Single and paired changes to a minibinder for LYR motif-containing protein 2

The target is LYR motif-containing protein 2, and its sequence is: MAARLPPKTLNFKQFLVRRQVLTLYREIMKTLKEVPNAQHREDLKVWARDEFKQNKNEKDEASIQHMIYHGQQILKEIASSLAMAK
The minibinder that serves as the first working design is: SKEEKIASLQIKLVMLELKLWVVNFLEQDMDNEEVQEDFLEFVEEDFGDDPDIDVEEIKELLESGKPKEAFDKVKKVITKKIKKTEKKLKKAQN

Modelled complex:
Amino acid sequence: MAARLPPKTLNFKQFLVRRQVLTLYREIMKTLKEVPNAQHREDLKVWARDEFKQNKNEKDEASIQHMIYHGQQILKEIASSLAMAK
Amino acid sequence: SKEEKIASLQIKLVMLELKLWVVNFLEQDMDNEEVQEDFLEFVEEDFGDDPDIDVEEIKELLESGKPKEAFDKVKKVITKKIKKTEKKLKKAQN
Repeated sequence: MAARLPPKTLNFKQFLVRRQVLTLYREIMKTLKEVPNAQHREDLKVWARDEFKQNKNEKDEASIQHMIYHGQQILKEIASSLAMAK
Repeated sequence: SKEEKIASLQIKLVMLELKLWVVNFLEQDMDNEEVQEDFLEFVEEDFGDDPDIDVEEIKELLESGKPKEAFDKVKKVITKKIKKTEKKLKKAQN
């Protein structure tokens, strides 16, 4: 039994997903602090509330990875719009 | 303006809700030492200057094998801040 484990040694994919979630969190927080445009704030707000409502208890790695990818694309679009407005 | 205050409170509320979601996400594996390290780093970075959270107490709870208590303390603080922000938002909207 113990020789097989360690189950507490999470696999590499679980490690990557956790790091990606934390990275996404940091980028969202940075963007929210810097967003001057009301539409950008609304877009990120709607995405965040919808994702949290739908995925509050989600443990499936593929579903979490899709959420991360979608959040990253929204942040990329907002960042691009801010850069062009300058 | 009233519109700018409402937008600011909505952003603050989303930020707090995201913090709670991150804590709930990490809590799923709260007994794992690597997850506990990521949780402590999160608390230090986001609440290191927050008078409502004693980071050293959180660290001691984790080191004593009491991760549920550590997570619950942080969730309670975030939940209180959410409720306070929701009340301010309703007042500003009226």
Every structure and every effect on binding described here is computed from models, and none has been tested by experiment.

The first candidate carries two changes on helix 1 of the binder, V14H and E17R. It is far less likely to bind, by the model. In the working design V14 packs against the target's K45, while E17 rests on R49 and F52 and forms a salt bridge with R49. The model finds no dependable placement for the changed binder, so its new contacts cannot be read. A likely factor is charge, since R17 would bring a positive group to a patch that already holds K45 and R49, but the pair cannot be separated. The working design stays as it was.

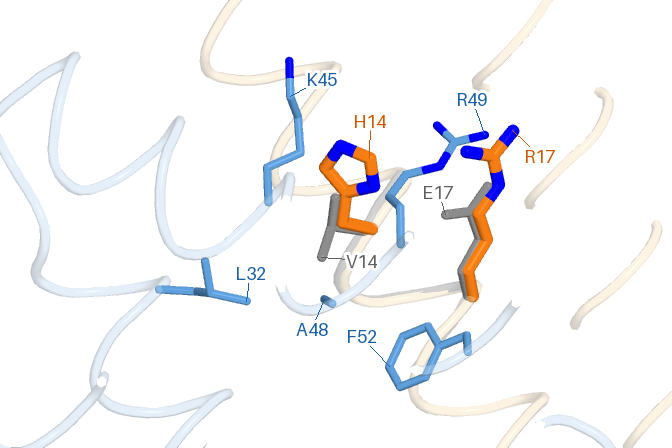
V14H and E17R, laid onto the earlier design's pose, with the old side chains gray, the new ones orange and the target's L32, K45, A48, R49 and F52 blue. The close-ups each come from a single predicted structure, whose polar contacts are dashed; a bond that most other predictions lack is treated as absent in the text.

Next come V22T on helix 1 and D46F on helix 2, tried together. Predicted affinity is much lower, and the candidate is dropped. Both original side chains meet the target's Y25: V22 packs on it, and D46 both packs on it and hydrogen-bonds to it. Again the model settles on no reliable pose. The changes take away a greasy contact and a polar one around the same tyrosine, which may be why the interface suffers, though neither can be blamed alone.

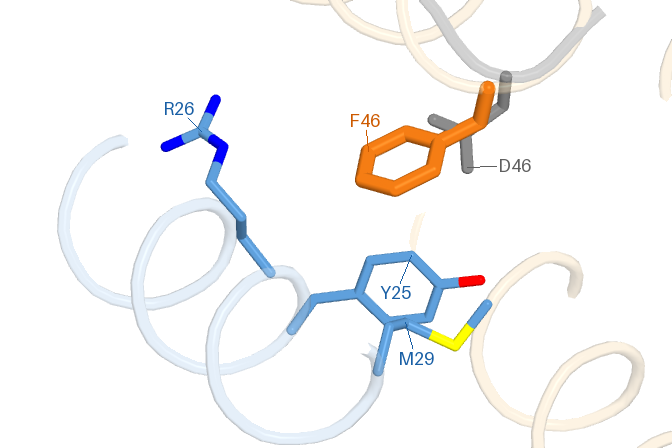
D46F, with the target's Y25, R26 and M29.

Q28R is a single change toward the end of helix 1. The modelled interaction gets stronger, and R28 becomes part of the working design. Q28 packs against the target's K59; R28 instead uses its side chain to hydrogen-bond to the backbone of K59. Arginine is longer and richer in hydrogen-bonding groups than glutamine, which probably helps it make this contact even beside a lysine.

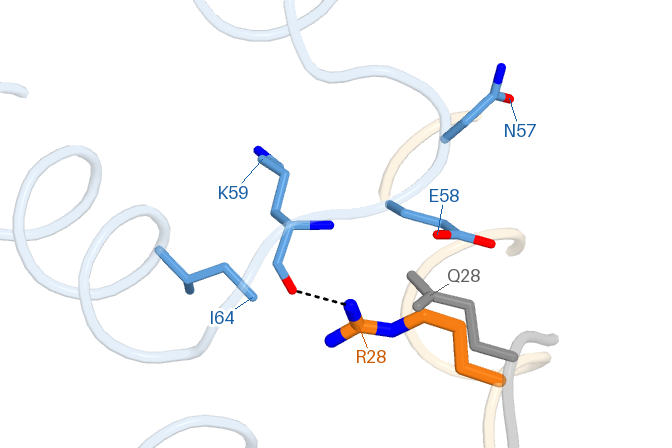
Q28R, with the target's N57, E58, K59 and I64.

The following candidate pairs L26K on helix 1 with D38S on helix 2. It is expected to reduce affinity sharply, so the working design is kept. L26 packs on the target's R18, and D38 forms salt bridges with R18 and R19 while also touching L22. The model offers no trustworthy pose for the variant. Electrostatics suggest a reason: one change adds a positive charge near R18 and the other removes a negative charge that pairs with two arginines. How much each contributes is unknown.

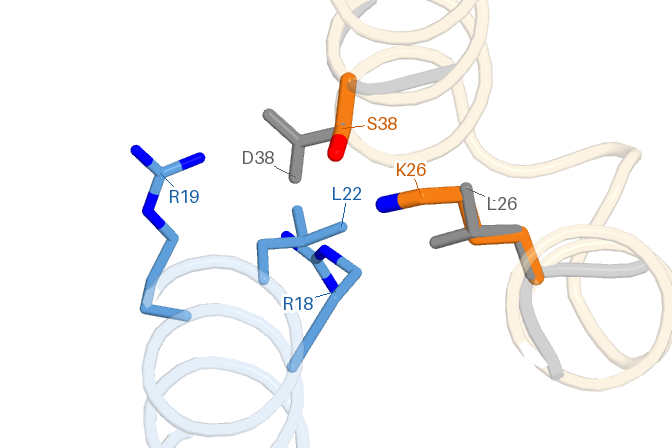
L26K and D38S, laid onto the earlier design's pose, with the target's R18, R19 and L22.

K19L and W21F, both on helix 1, are made together. Predicted affinity is essentially unchanged, and the pair is not carried forward. L19 packs on the target's Y25 and M29, just as K19 does. F21 keeps F52 and M67 but gives up V21 and the tryptophan side chain's hydrogen bond to the backbone of N55, while the binder's F25 picks up V17. The even result suggests that a greasy, aromatic side chain at 21 preserves most of what matters, with or without that hydrogen bond.

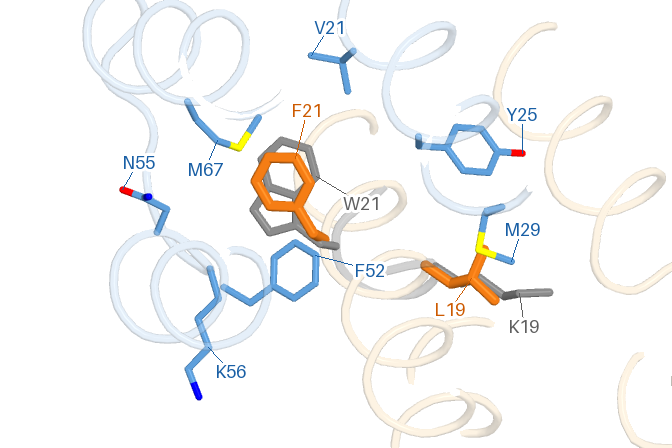
K19L and W21F, with the target's V21, Y25, M29, F52, N55, K56 and M67.

Another pair on helix 1 follows, Q10E and V14I. The candidate is more likely to bind, by the model, and both changes enter the working design. Q10 hydrogen-bonds to the target's K45, whereas E10 forms a salt bridge with R41. I14 keeps the packing on K45 that V14 has and adds L32. Nearby, the binder's I11 gains V35 and M15 loses K33. A negative charge facing a basic patch and a slightly larger greasy side chain both look favorable, but this candidate does not show which matters more.

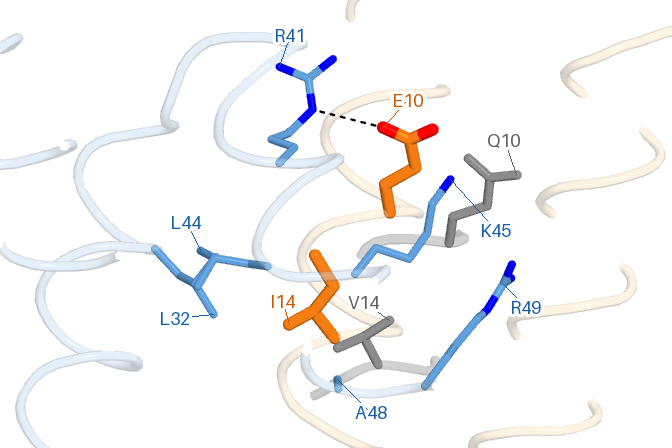
Q10E and V14I, with the target's L32, R41, L44, K45, A48 and R49.

L18F on helix 1 is combined with E45D on helix 2. The predicted binding barely moves, and the working design is retained. L18 packs on the target's Y25, I28, W47 and F52; F18 holds all four and adds L24 and M29. On the other helix, E45 has a salt bridge with R26 that the shorter D45 does not steadily make. Extra aromatic packing may be offsetting the lost charge pair, although the two effects cannot be told apart here.

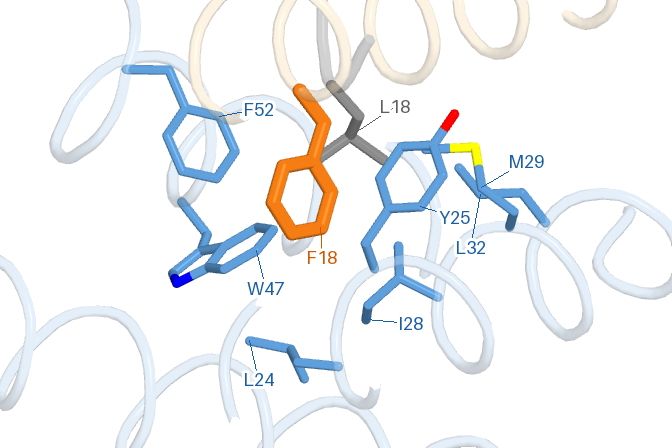
L18F, with the target's L24, Y25, I28, M29, L32, W47 and F52.

E10I revisits position 10, this time alone. The modelled interaction becomes far weaker, and E10 stays. Its salt bridge with the target's R41 disappears, and I10 makes no lasting contact in its place. The binder's I11 also loses V35, and M15 loses L32. Because this is a single change, the predicted loss belongs to position 10, and the simplest reading is that a greasy side chain cannot replace a negative charge beside R41.

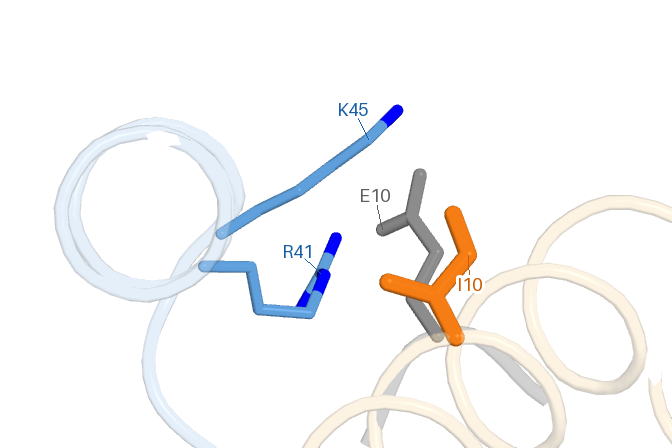
E10I, with the target's R41 and K45.

A7W and I14D, near the start of helix 1, form the next candidate. It is expected to reduce affinity greatly and is set aside. A7 only grazes the target's R41, and W7 does no more. I14 packs on L32 and K45; D14 keeps K45 and gains a salt bridge with R49, but gives up L32. The binder also shifts on the target, and E10 loses its salt bridge with R41. The new charge pair evidently does not make up for the rest, perhaps because an acid is poorly suited to the greasy contact with L32.

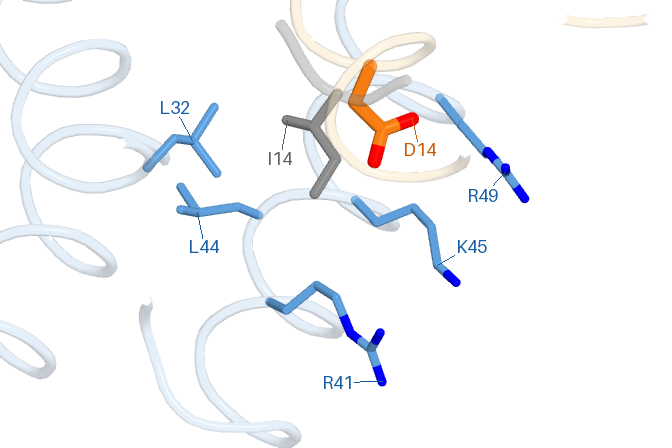
I14D, with the target's L32, R41, L44, K45 and R49.

In the next candidate, A7F is joined by E17Q, again on helix 1. Predicted affinity is lower, and the working design remains in place. F7 merely skims the target's E42, much as A7 skims R41. In the current model E17 packs on K53 and forms a salt bridge with it; Q17 moves to F52 and has no charge to offer. R28 does gain packing on K59. Losing the charge pair is a plausible cause, but the phenylalanine may share in it.

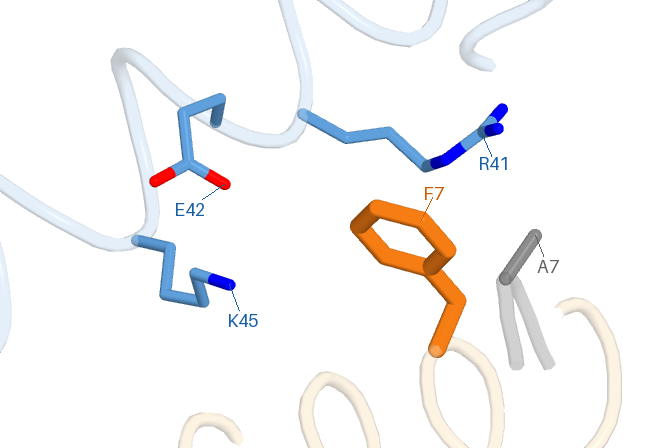
A7F, with the target's R41, E42 and K45.

E86L lies on helix 4, away from the main contacts. The predicted outcome is about level with the working design, which is left unchanged. Neither E86 nor L86 makes a steady contact with the target, so a small effect is what one would expect.

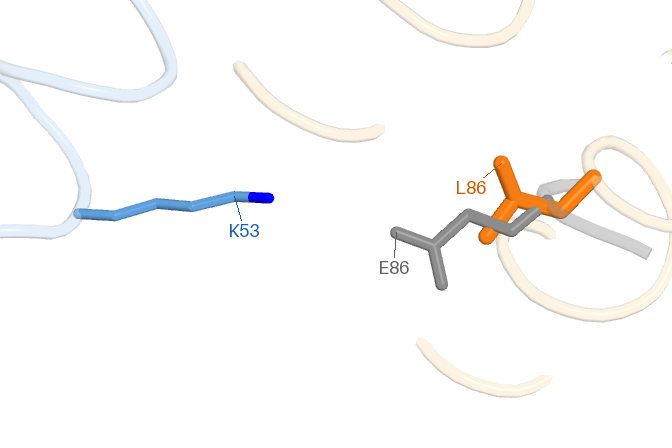
E86L, with the target's K53.

I11V trims one greasy side chain on helix 1. Predicted affinity stays about where it was, and I11 is kept. I11 packs on the target's L32, V35 and R41; V11 holds L32 and V35 but lets go of R41. Elsewhere, E17 gains a salt bridge with R49. Valine is smaller but still greasy, which probably explains why the site tolerates it.

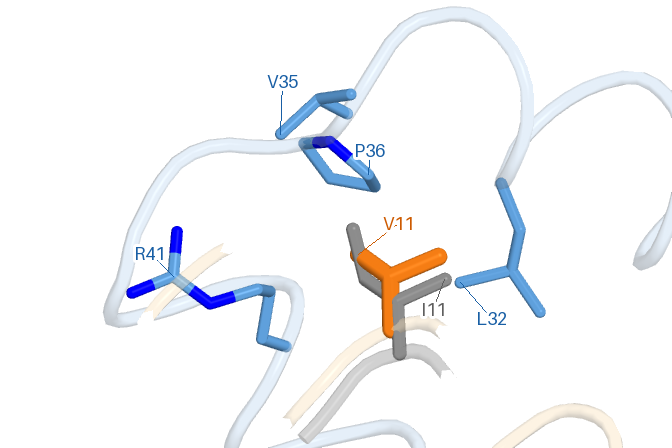
I11V, with the target's L32, V35, P36 and R41.

E17Y and W21F, one turn apart on helix 1, are made together. The candidate is expected to enhance affinity, and both changes join the working design. E17 has its salt bridge and packing with the target's K53, while Y17 packs on A48 and R49 instead. W21 touches V21, F52 and M67; F21 keeps V21 and M67 and reaches E51 and N55. I14 also gains L44, and L18 gains A48, although E10 now sits close to the like-charged E42. An aromatic ring at 17 can pack on both the small alanine and the arginine, which may account for part of the gain, but the credit is shared.

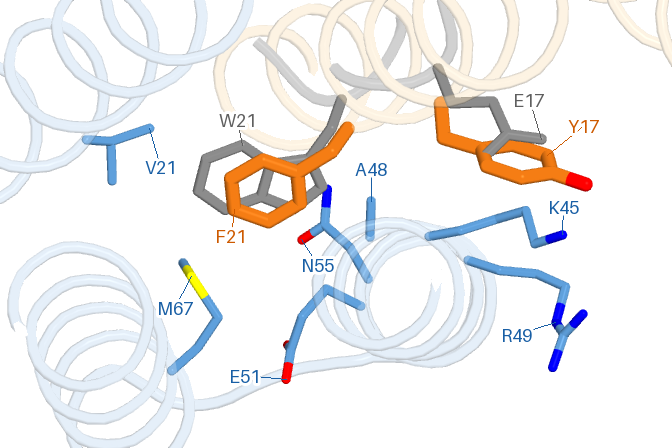
E17Y and W21F, with the target's V21, K45, A48, R49, E51, N55 and M67.

L13F enlarges a helix 1 side chain at the edge of the interface. By the model this candidate is less likely to bind, so L13 stays. L13 scarcely meets the target's K45, whereas F13 packs on it. In exchange, F21 loses its contact with V21. The added contact does not pay for itself, possibly because the bulkier ring disturbs the packing nearby.

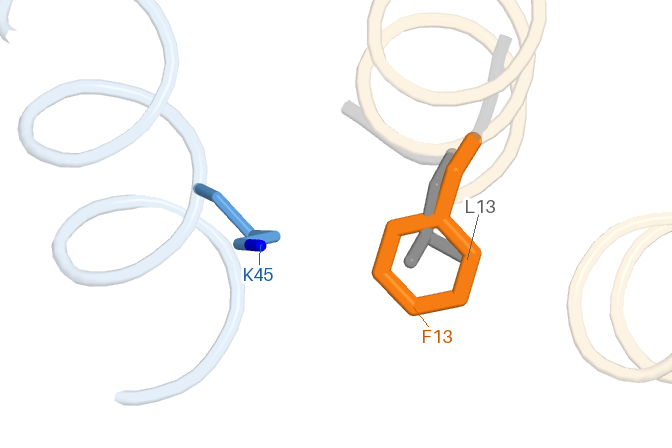
L13F, with the target's K45.

E34M swaps a charged side chain for a greasy one on helix 2. There is no clear change in predicted affinity, and E34 is retained. E34 forms a salt bridge with the target's R18; M34 drops it and packs on F15. One kind of contact seems to stand in for the other, so this salt bridge does not look essential.

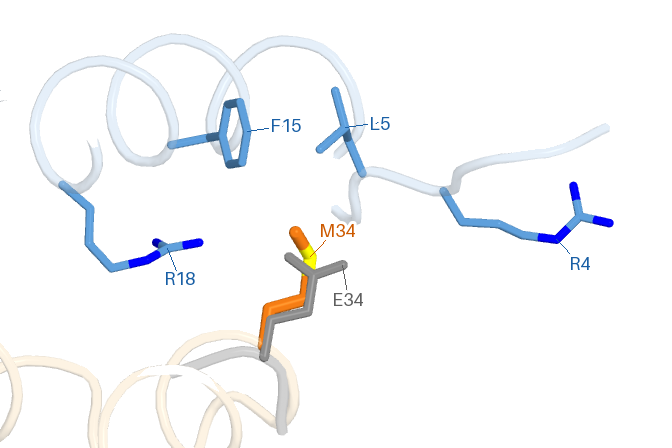
E34M, with the target's R4, L5, F15 and R18.

Y17K tests a lysine where the tyrosine now sits. The modelled interaction gets weaker, and Y17 is kept. Y17 packs on the target's A48 and R49; K17 leaves both and lies against F52. A7 loses R41, L18 loses A48, and E10 is no longer crowded by E42. Lysine brings neither an aromatic ring nor a welcome charge to this basic patch, which is a likely reason for the drop.

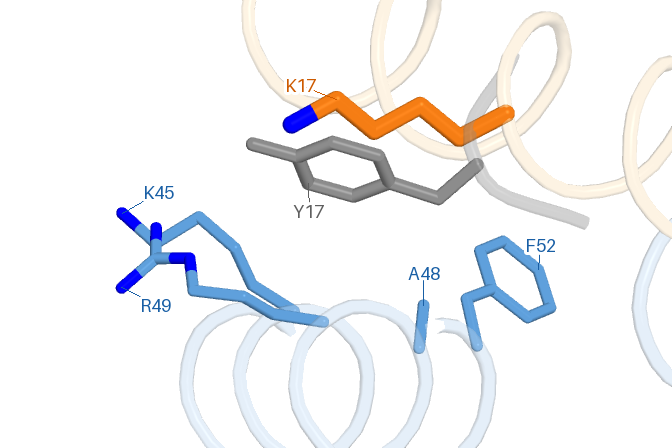
Y17K, with the target's K45, A48, R49 and F52.

Y17R puts arginine at the same position. Predicted affinity falls here too, and the working design is unchanged. R17 keeps the packing on the target's A48 and R49, but its positive charge lies close to that of R49. L18 loses A48 and F21 loses V21. Since the direct contacts survive, repulsion between like charges is a reasonable explanation.

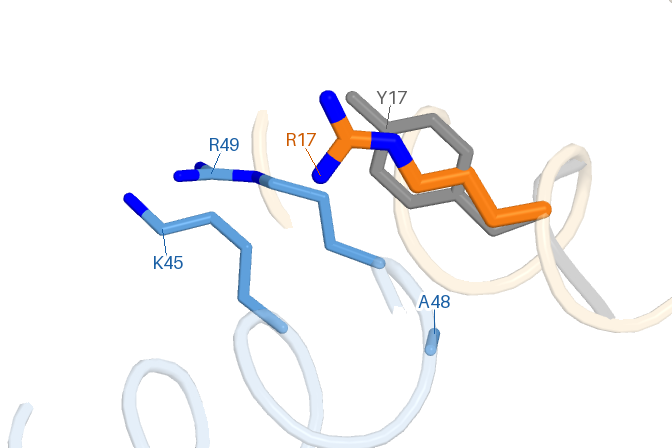
Y17R, with the target's K45, A48 and R49.

Y17A on helix 1 is paired with D46K on helix 2. Expected affinity is far lower, and neither change is carried forward. A17 just brushes the target's A48, where Y17 packs on A48 and R49. D46 hydrogen-bonds to Y25, packs on it and forms a salt bridge with R26; K46 keeps only the packing. A7 also loses R41 and L18 loses A48. One side chain has become too small to fill its place and the other has the wrong charge for R26, so both probably hurt, in unknown proportion.

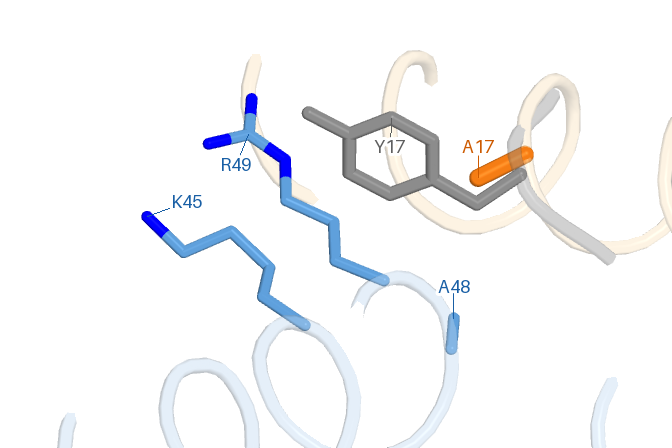
Y17A, with the target's K45, A48 and R49.

V22W on helix 1 is combined with E45S on helix 2. The candidate is less likely to bind, by the model, and the working design stands. V22 packs on the target's Y25, but W22 turns to R18, V21 and L22. E45 packs on R26 and pairs with its charge; S45 does neither steadily. Around them, D38 loses its packing on L22, and F42 and D46 lose theirs on Y25. The large tryptophan may be crowding the space between the helices and Y25, though the lost charge at 45 could contribute.

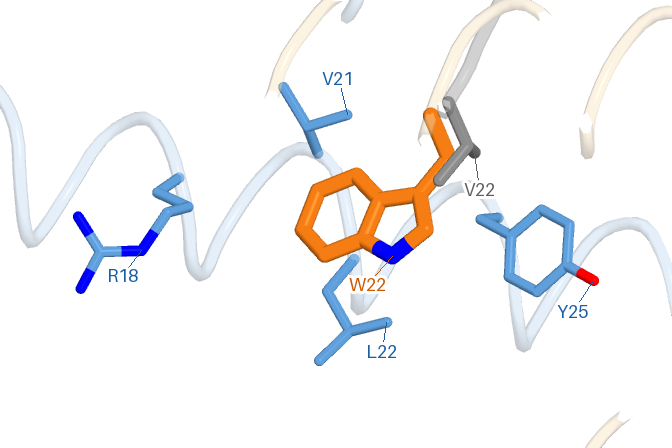
V22W, with the target's R18, V21, L22 and Y25.

The best design is therefore the one that carries Q10E, V14I, E17Y, W21F and Q28R, and its predicted affinity is far higher than that of the starting binder. Its sequence is: SKEEKIASLEIKLIMLYLKLFVVNFLERDMDNEEVQEDFLEFVEEDFGDDPDIDVEEIKELLESGKPKEAFDKVKKVITKKIKKTEKKLKKAQN

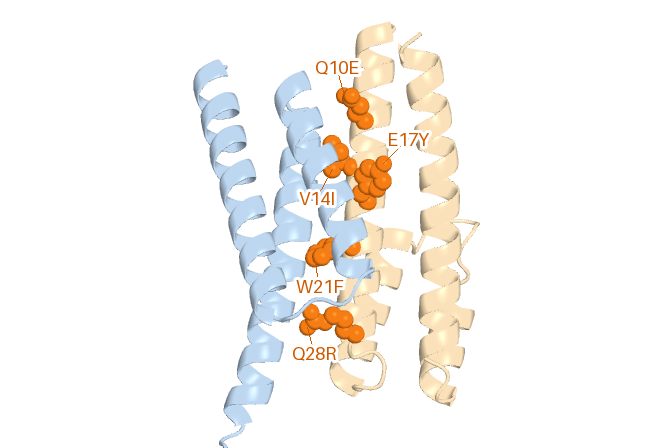
The whole final complex, with the target pale blue, the binder pale orange and the side chains that differ from the start shown as orange spheres.

Taken together, the predictions favor a binder whose first helix lays a greasy stripe along the target, edged with charges that oppose the target's own. Positions 11, 14, 18 and 21 carry much of that stripe. Isoleucine or valine serves at 11, isoleucine looks suitable at 14, leucine or phenylalanine at 18, and an aromatic side chain at 21. Position 22 seems to want a modest greasy residue such as valine beside Y25, although both alternatives were tried only with a second change.

Position 10 wants a negative charge near R41 and K45, and replacing it with isoleucine alone is predicted to be very costly. Position 17 favors tyrosine against A48 and R49; lysine and arginine each do worse there. At 28, arginine is preferred over glutamine. On helix 2, acids at 38, 45 and 46 suit R18, R19, Y25 and R26, but the evidence for each comes from paired changes, and position 34 tolerates methionine.

What to avoid, by these models, is added positive charge facing K45 and R49, and extra bulk at 13. Large aromatics at 7 also appear only in weaker candidates, always alongside another change. A new contact is no guarantee of a gain: the salt bridge from D14 and the packing from F13 both came with losses elsewhere in the interface.